Biochemist: The target is an HTH gntR-type domain-containing protein from Streptomyces.

Target sequence: MIEIDRDSITPMYVQLASALRERIRRGEIPVGRRIPSHYELEQETGGAVSRRTIKSAIEVLATEGIVQGVQGKGVFVIALPEHPPADPSEGDESAD

Starting minibinder: MTKEEIIEILKRGKKEAYDALFDAPDELVVDALLEFAAKARSEEDIEAVIYFIAGGYFDDKEKIEAIKRMLKLKPSEELRKYLEERLRELEQ

Modelled complex:
């Protein structure tokens, strides 16, 4: 259900973070719930994402305050994204 | 976590291995996988190695290195043929 474009200039971890952020923003993964596991994400992307790609995507979301890892239990949604996506033709969102 | 524990997890299949080993140190997982691959004799054990390597636990650079190390350990002929073909695909 997550389409990753291997040929895109956008890194795969950025694409994955964006897909997960949108699910959380739309309420598909409510605050307090776990994001899909590594195995589930690998299945949803047809094998396109590695452990390292998933860790990088989680780091992006954690830096934004959206998720938090709980050792031995998974990664949980702790807040909604505050900023809806801007116009796709215009927005370059950098976490500095 | 010990190599023996990791090998037992690997035998349970991709679902358990991917999630249980997500935070495990890379070096330890690789060492356990190499030991398992060298000893794999049954179809079931060979399939477990193949499924773990075929999936998305490692990125492509990590897969290439792991496969090259496995080939040095003289794996079964069935596993060797798979590994050689996979390596060719990854290095193209």
């Amino acid at each position: 259900m997550i389409e990753i474009d291997r040929d895109s200039i956008t890194p795969m971890y950025v694409q994955l973070a964006s897909a997960l952020r949108e699910r959380i923003r739309r309420g598909e993964i409510p605050v307090g719930r776990r994001i899909p596991s590594h195995y589930e994400l690998e299945q949803e992307t047809g094998g396109a994402v590695s452990r390292r790609t998933i860790k990088s995507a989680i780091e992006v979301l954690a830096t934004e305050g959206i998720v938090q890892g709980v050792q031995g239990k998974g990664v949980f949604v702790i807040a909604l994204p505050e900023h809806p996506p801007a116009d796709p033709s215009e927005g370059d969102e950098s976490a500095d | 976590m010990t190599k023996e524990e990791i090998i037992e997890i690997l035998k349970r299949g991709k679902k358990e291995a991917y999630d249980a080993l997500f935070d495990a140190p890379d070096e330890l997982v690789v060492d356990a996988l190499l030991e398992f691959a060298a000893k794999a004799r049954s179809e079931e054990d060979i399939e477990a190695v193949i499924y773990f390597i075929a999936g998305g636990y490692f990125d492509d650079k990590e897969k290439i290195e792991a496969i090259k190390r496995m080939l040095k350990l003289k794996p079964s002929e069935e596993l060797r043929k798979y590994l050689e073909e996979r390596l060719r695909e990854l290095e193209q």

Every structure and binding outcome here is computed, not measured.

What happens when the binder takes Y18N and D59Q?

Structural biologist: They are predicted to impair binding severely, and no reliable pose emerges. Tyr18, in binder helix 2, rests against target His38 and Glu42, while the loop residue Asp59 only grazes the target. Losing the large ring may matter more, but the substitutions aren't separated. The starting design remains the template.

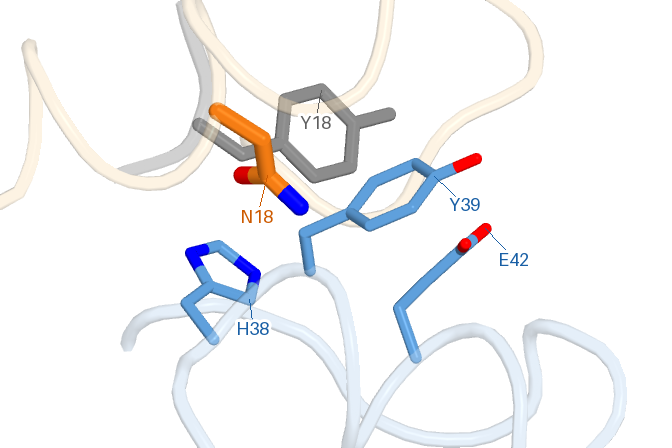
Y18N overlaid on the earlier pose near target His38, Tyr39 and Glu42, with old side chains gray, new ones orange and target residues blue. In every panel, a dashed line is a polar contact in that particular model; the text goes by what most predictions agree on, which may be fewer bonds.

Biochemist: What about F22L, D26V and G55R?

Structural biologist: These are predicted to boost binding greatly. Phe22 touches target His38, Arg51, Ile54, Lys55 and Ile58, whereas Leu22 keeps only His38. Val26 gives up salt bridges to target Arg51 and Arg52, but Arg55, in binder helix 4, gains one to Glu42. Binder Tyr18 now packs against target Arg51 and hydrogen-bonds to its backbone, and binder Tyr51 meets target Tyr39. Perhaps a smaller residue 22 lets the tyrosines settle in, though credit belongs to the trio. This becomes the template.

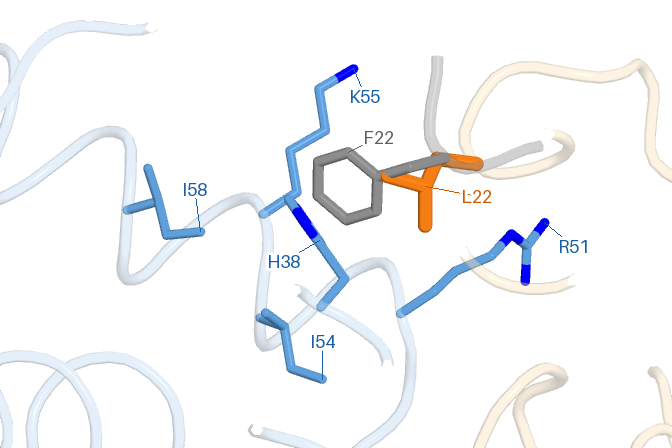
F22L beside target His38, Arg51, Ile54, Lys55 and Ile58.

Biochemist: And K14Y, K15Q and Y18F, all in helix 2?

Structural biologist: The predicted effect is negative. Tyr14 makes no steady contact, while Gln15 still leans on target Tyr39. Phe18 keeps target His38 and Arg51 but loses Tyr39, Glu42 and, lacking a hydroxyl, the hydrogen bond. The pose shifts, and binder Asp19 loses two hydrogen bonds. These losses plausibly outweigh a new bond from binder Tyr51 to target His38. The template stays.

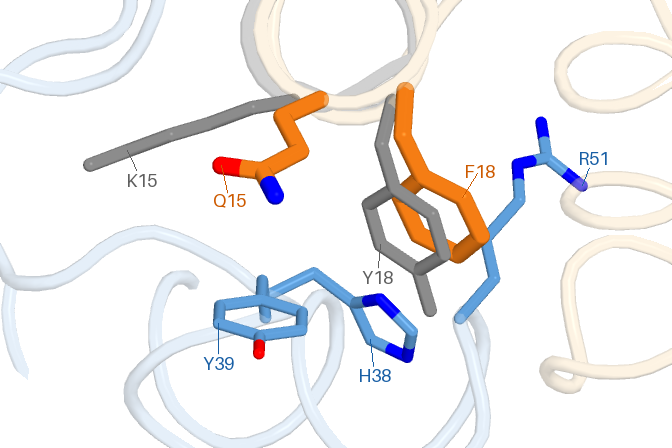
Y18F and K15Q near target His38, Tyr39 and Arg51, with the old binder overlaid on the new pose.

Biochemist: How do K15V, Y18H and L22Y fare?

Structural biologist: That design is far less likely to bind, by the model, and has no dependable pose. Histidine may be too short to replace Tyr18's contacts, valine offers target Tyr39 less reach than lysine, and Tyr22 restores bulk beside target His38. None is kept.

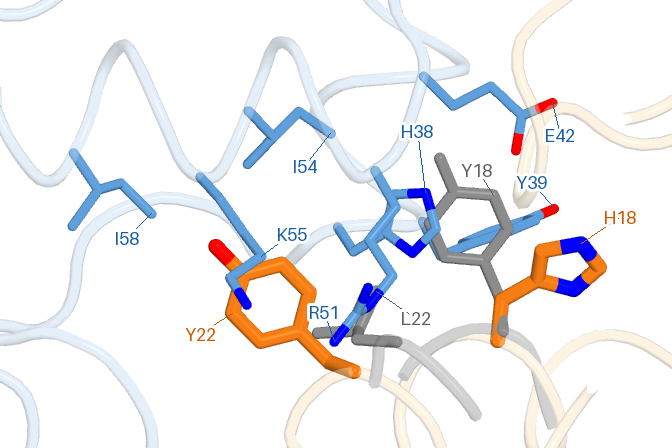
L22Y and Y18H near target His38, Tyr39, Glu42 and Arg51.

Biochemist: What do Y51F and E62I do?

Structural biologist: They are predicted to diminish binding sharply, leaving the pose uncertain. Binder Tyr51 hydrogen-bonds to target Glu42, and Glu62, in binder helix 5, forms salt bridges with target Arg51 and Arg52. Both substitutions remove the polar group responsible, so either could explain it. The template holds.

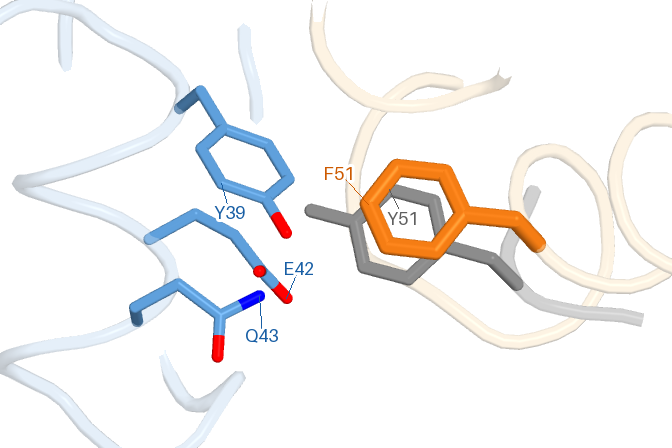
Y51F beside target Tyr39, Glu42 and Gln43.

Biochemist: Suppose the template takes K14F, Y18M and D19V.

Structural biologist: The predicted effect is strongly negative, with no convincing pose. Binder Asp19 hydrogen-bonds to target Ser37 and the backbone of His38 and Tyr39. A carboxylate suits the exposed amides at the start of a helix, and valine cannot accept those bonds. Met18 also lacks the ring and hydroxyl, while Lys14 has little contact to lose. All are dropped.

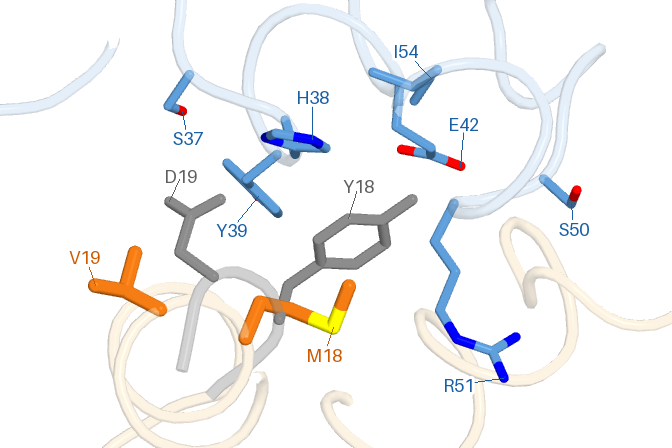
Y18M and D19V overlaid on the earlier pose near target Ser37, His38, Tyr39 and Arg51.

Biochemist: And D19G with R55M?

Structural biologist: Predicted binding is greatly impaired, and the model cannot place the binder confidently. Glycine removes Asp19's hydrogen-bonding side chain, and uncharged Met55 cannot form a salt bridge with target Glu42. Their shares are unknown, and neither is kept.

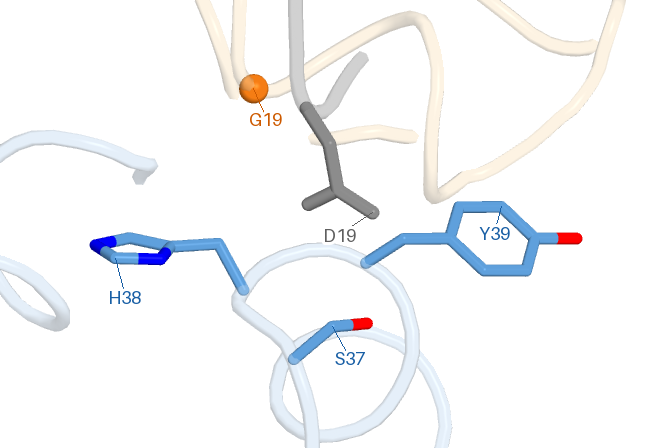
D19G overlaid on the earlier pose near target Ser37, His38 and Tyr39.

Biochemist: What about L22V with R55K?

Structural biologist: The pair is predicted to improve binding. Val22 keeps the contact with target His38 and adds one with target Lys55, so a compact hydrophobic side chain seems to fit. The binder's own Lys55 makes no steady contact, which suggests Arg55's salt bridge is dispensable. Neither substitution is isolated, and both enter the template.

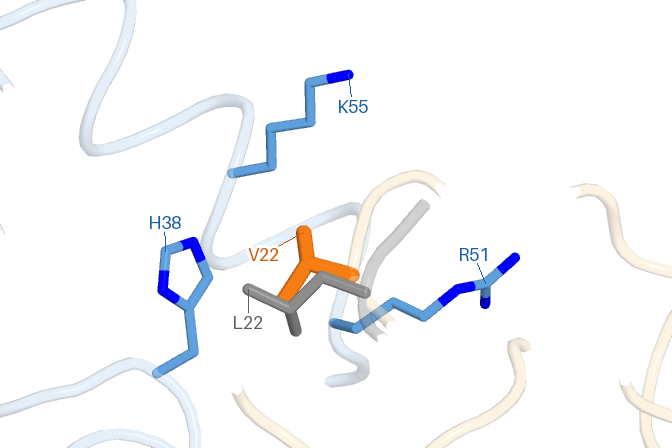
L22V beside target His38, Arg51 and Lys55.

Biochemist: How does that template respond to K15F, Y18E and D19G?

Structural biologist: Binding is predicted to diminish steeply, with no trustworthy pose. Binder Lys15 now forms a salt bridge with target Glu40, which phenylalanine cannot do. Glu18 puts a negative charge near target Glu42, and Gly19 again forfeits the hydrogen bonds. The template is unchanged.

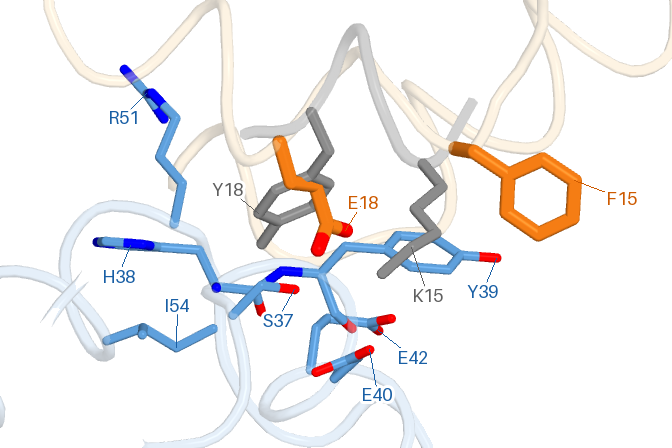
Y18E and K15F overlaid on the earlier pose near target Tyr39, Glu40, Glu42 and Arg51.

Biochemist: What of Y57F, D60E and E62R?

Structural biologist: The model finds binding much less likely and settles on no pose. Tyr57, in a binder loop, holds target Arg51 through packing and both backbone and side-chain hydrogen bonds; phenylalanine lacks its hydroxyl. Glu60 lengthens the acid paired with target Arg6. Arg62 reverses the charge facing target Arg51 and Arg52, probably causing repulsion. None carries forward.

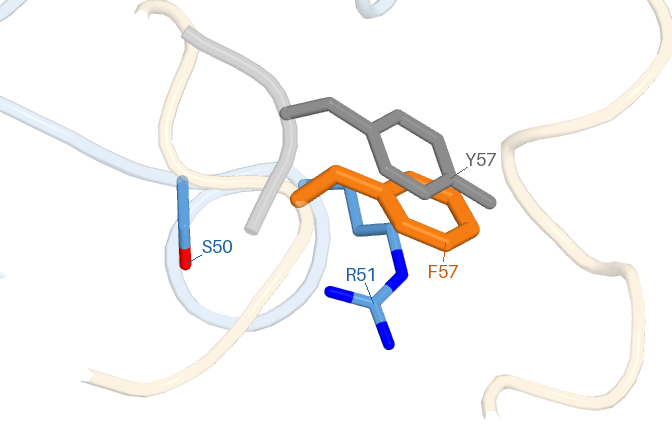
Y57F overlaid on the earlier pose near target Ser50 and Arg51.

Biochemist: And Y51F, D59N and D60S?

Structural biologist: These are predicted to impair binding heavily, and the pose is unresolved. In this template, Asp59 hydrogen-bonds to target Ser50 and forms a salt bridge with Arg52. Neutralizing it and Asp60 removes two partners for target arginines, while Phe51 cannot hydrogen-bond to target Glu42. The template stays.

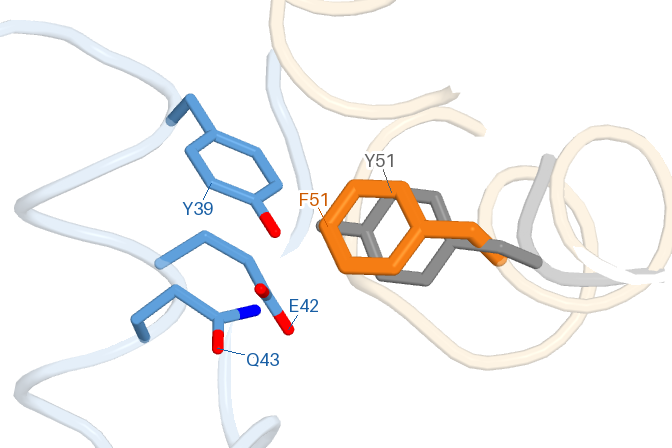
Y51F overlaid on the earlier pose near target Tyr39, Glu42 and Gln43.

Biochemist: What happens with D19T and D59Y?

Structural biologist: The predicted effect is large and negative, without a credible pose. Threonine can hydrogen-bond but probably cannot replace Asp19's carboxylate at target Ser37, His38 and Tyr39. Tyr59 brings a bulky neutral ring where an acid meets target Arg52. Both are discarded.

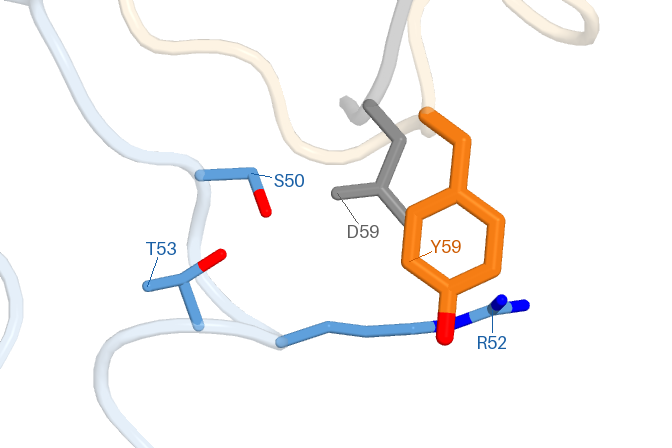
D59Y overlaid on the earlier pose near target Ser50, Arg52 and Thr53.

Biochemist: How about D23K, Y51F and D59M?

Structural biologist: By the model, this design is far less likely to bind, and its placement is uncertain. The binder's loop residue Asp23 pairs with target Lys55, so lysine there would oppose a like charge. Phe51 loses its hydroxyl, and Met59 has no charge for target Arg52. The template stands.

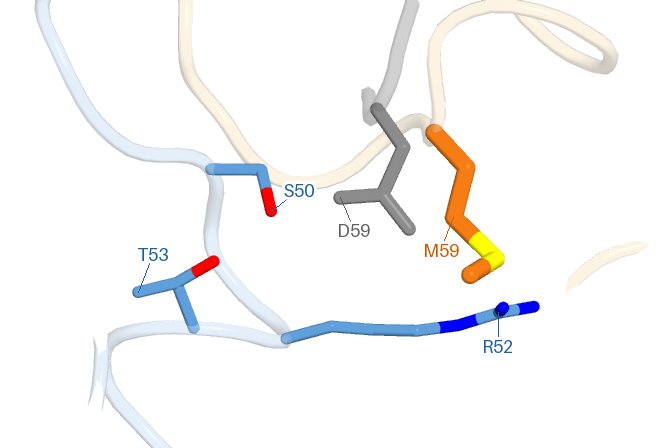
D59M overlaid on the earlier pose near target Ser50, Arg52 and Thr53.

Biochemist: And Y18F, D23E and D60S?

Structural biologist: They are predicted to diminish binding drastically, with no reliable pose. Phe18 cannot hydrogen-bond to the backbone of target Arg51, and Ser60 cannot form a salt bridge with Arg6. Glu23 keeps its charge, though its length may suit target Lys55 less well. None is retained.

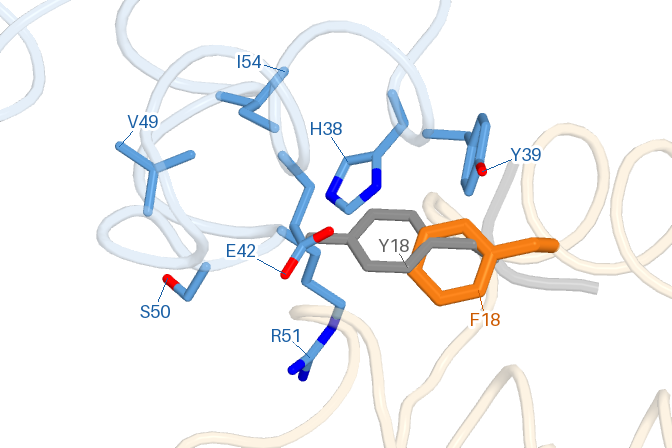
Y18F near target His38, Tyr39, Glu42 and Arg51.

Biochemist: What does Y18F do alongside F58S?

Structural biologist: Predicted binding is badly impaired, again without a firm pose. Binder Phe58 only brushes target Ser50 and Arg51, so the contacts point toward the missing Tyr18 hydroxyl. But Phe58 might also support its own loop. The template remains.

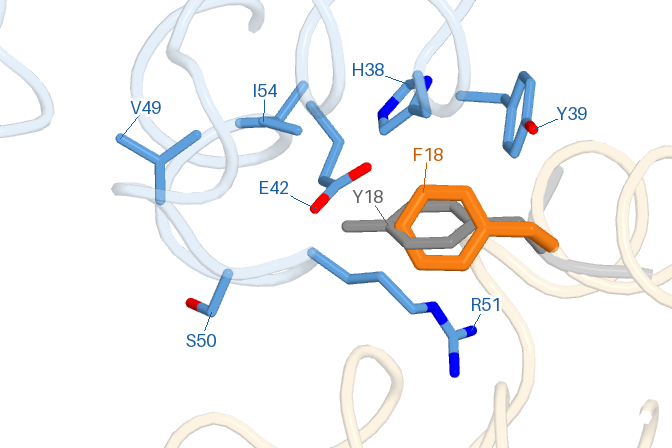
Y18F beside target His38, Tyr39, Ser50 and Arg51.

Biochemist: And Y18F with D23N and F58P?

Structural biologist: The predicted effect is strongly negative, and no pose is dependable. Besides the lost hydroxyl, Asn23 removes the charge facing target Lys55, and proline may distort the binder loop that meets target Arg51. These are dropped too.

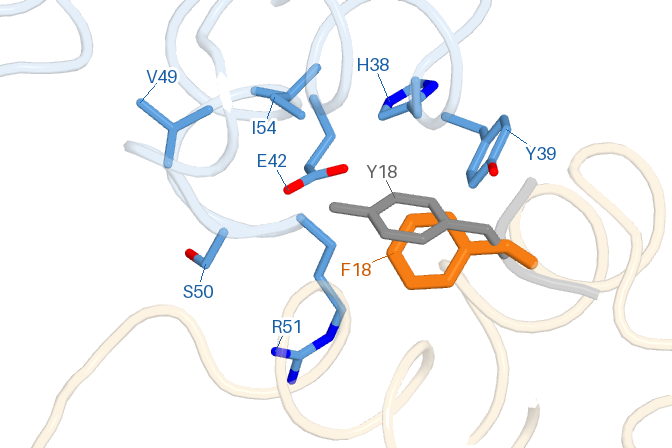
Y18F overlaid on the earlier pose near target His38, Tyr39, Glu42 and Arg51.

Biochemist: What about K15D, Y18E and Y57D?

Structural biologist: Binding becomes much less likely, by the model, with no clear pose. Asp15 and Glu18 would face target Glu40 and Glu42, probably repelling them. Asp57 could attract target Arg51, but sacrifices the ring that packs against it. The template is kept.

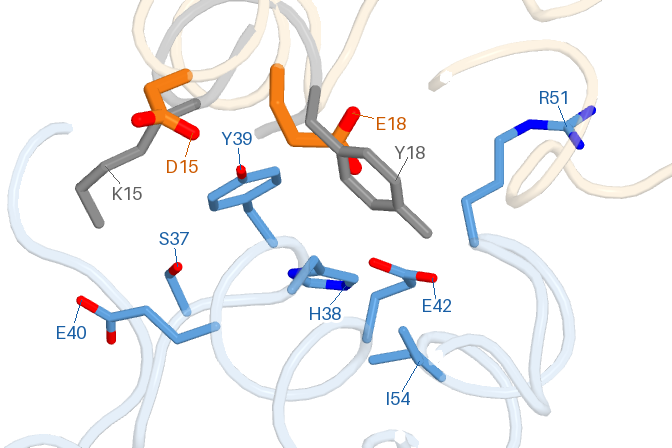
Y18E and K15D overlaid on the earlier pose near target Tyr39, Glu40, Glu42 and Arg51.

Biochemist: How do K14H, G56A and F58M fare?

Structural biologist: They are predicted to impair binding greatly, leaving no convincing pose. Lys14 packs against target Tyr39 in this template, but Gly56 and Phe58 make only glancing contacts, which hardly explain so large a drop. The loop may need a backbone shape that glycine permits. None is adopted.

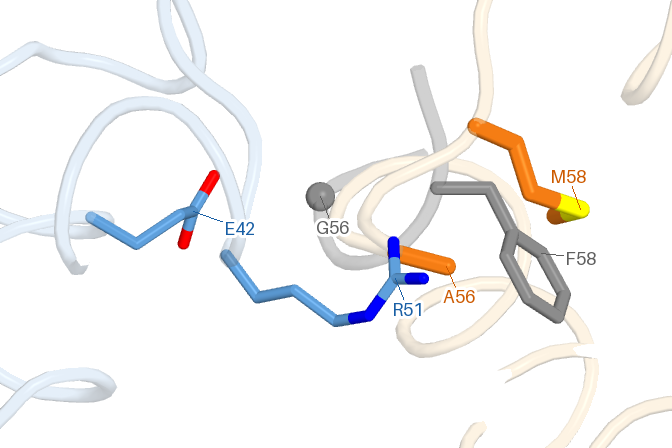
G56A and F58M overlaid on the earlier pose near target Glu42 and Arg51.

Biochemist: Which design is best overall?

Structural biologist: The template carrying Val22, Val26 and Lys55, which is predicted to bind far better than the starting design.

Its sequence: MTKEEIIEILKRGKKEAYDALVDAPVELVVDALLEFAAKARSEEDIEAVIYFIAKGYFDDKEKIEAIKRMLKLKPSEELRKYLEERLRELEQ

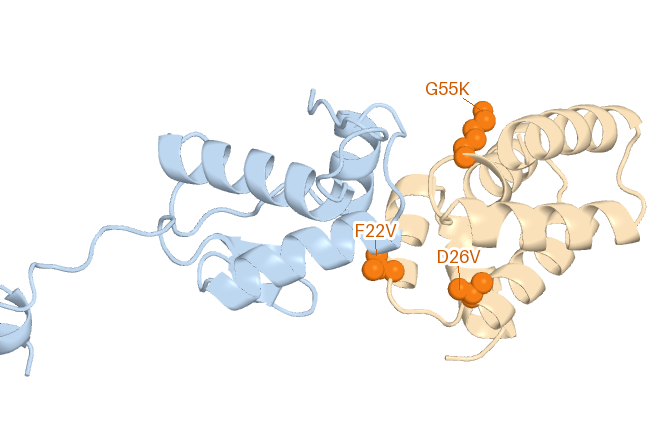
The final complex, target pale blue and binder pale orange, with side chains that differ from the start as orange spheres.

Biochemist: So what does this target want from a binder?

Structural biologist: Substitutions always come in groups, so individual roles are inferred. The predictions favor binder tyrosines at 18, 51 and 57, combining ring packing with hydrogen bonds around target His38, Tyr39, Glu42 and Arg51. They favor Asp19 against target Ser37 and the adjoining backbone, and a compact hydrophobic residue at 22.

They also favor complementary charges: binder Lys15 for target Glu40, Asp23 for Lys55, Asp59 for Arg52, Asp60 for Arg6, and Glu62 for Arg51 and Arg52. The salt bridges from binder positions 26 and 55 appear expendable. The predictions argue against removing the tyrosine hydroxyls, replacing Asp19, neutralizing or reversing the favored charges, placing a ring at 22, or disturbing the binder loop from Gly56 to Asp59.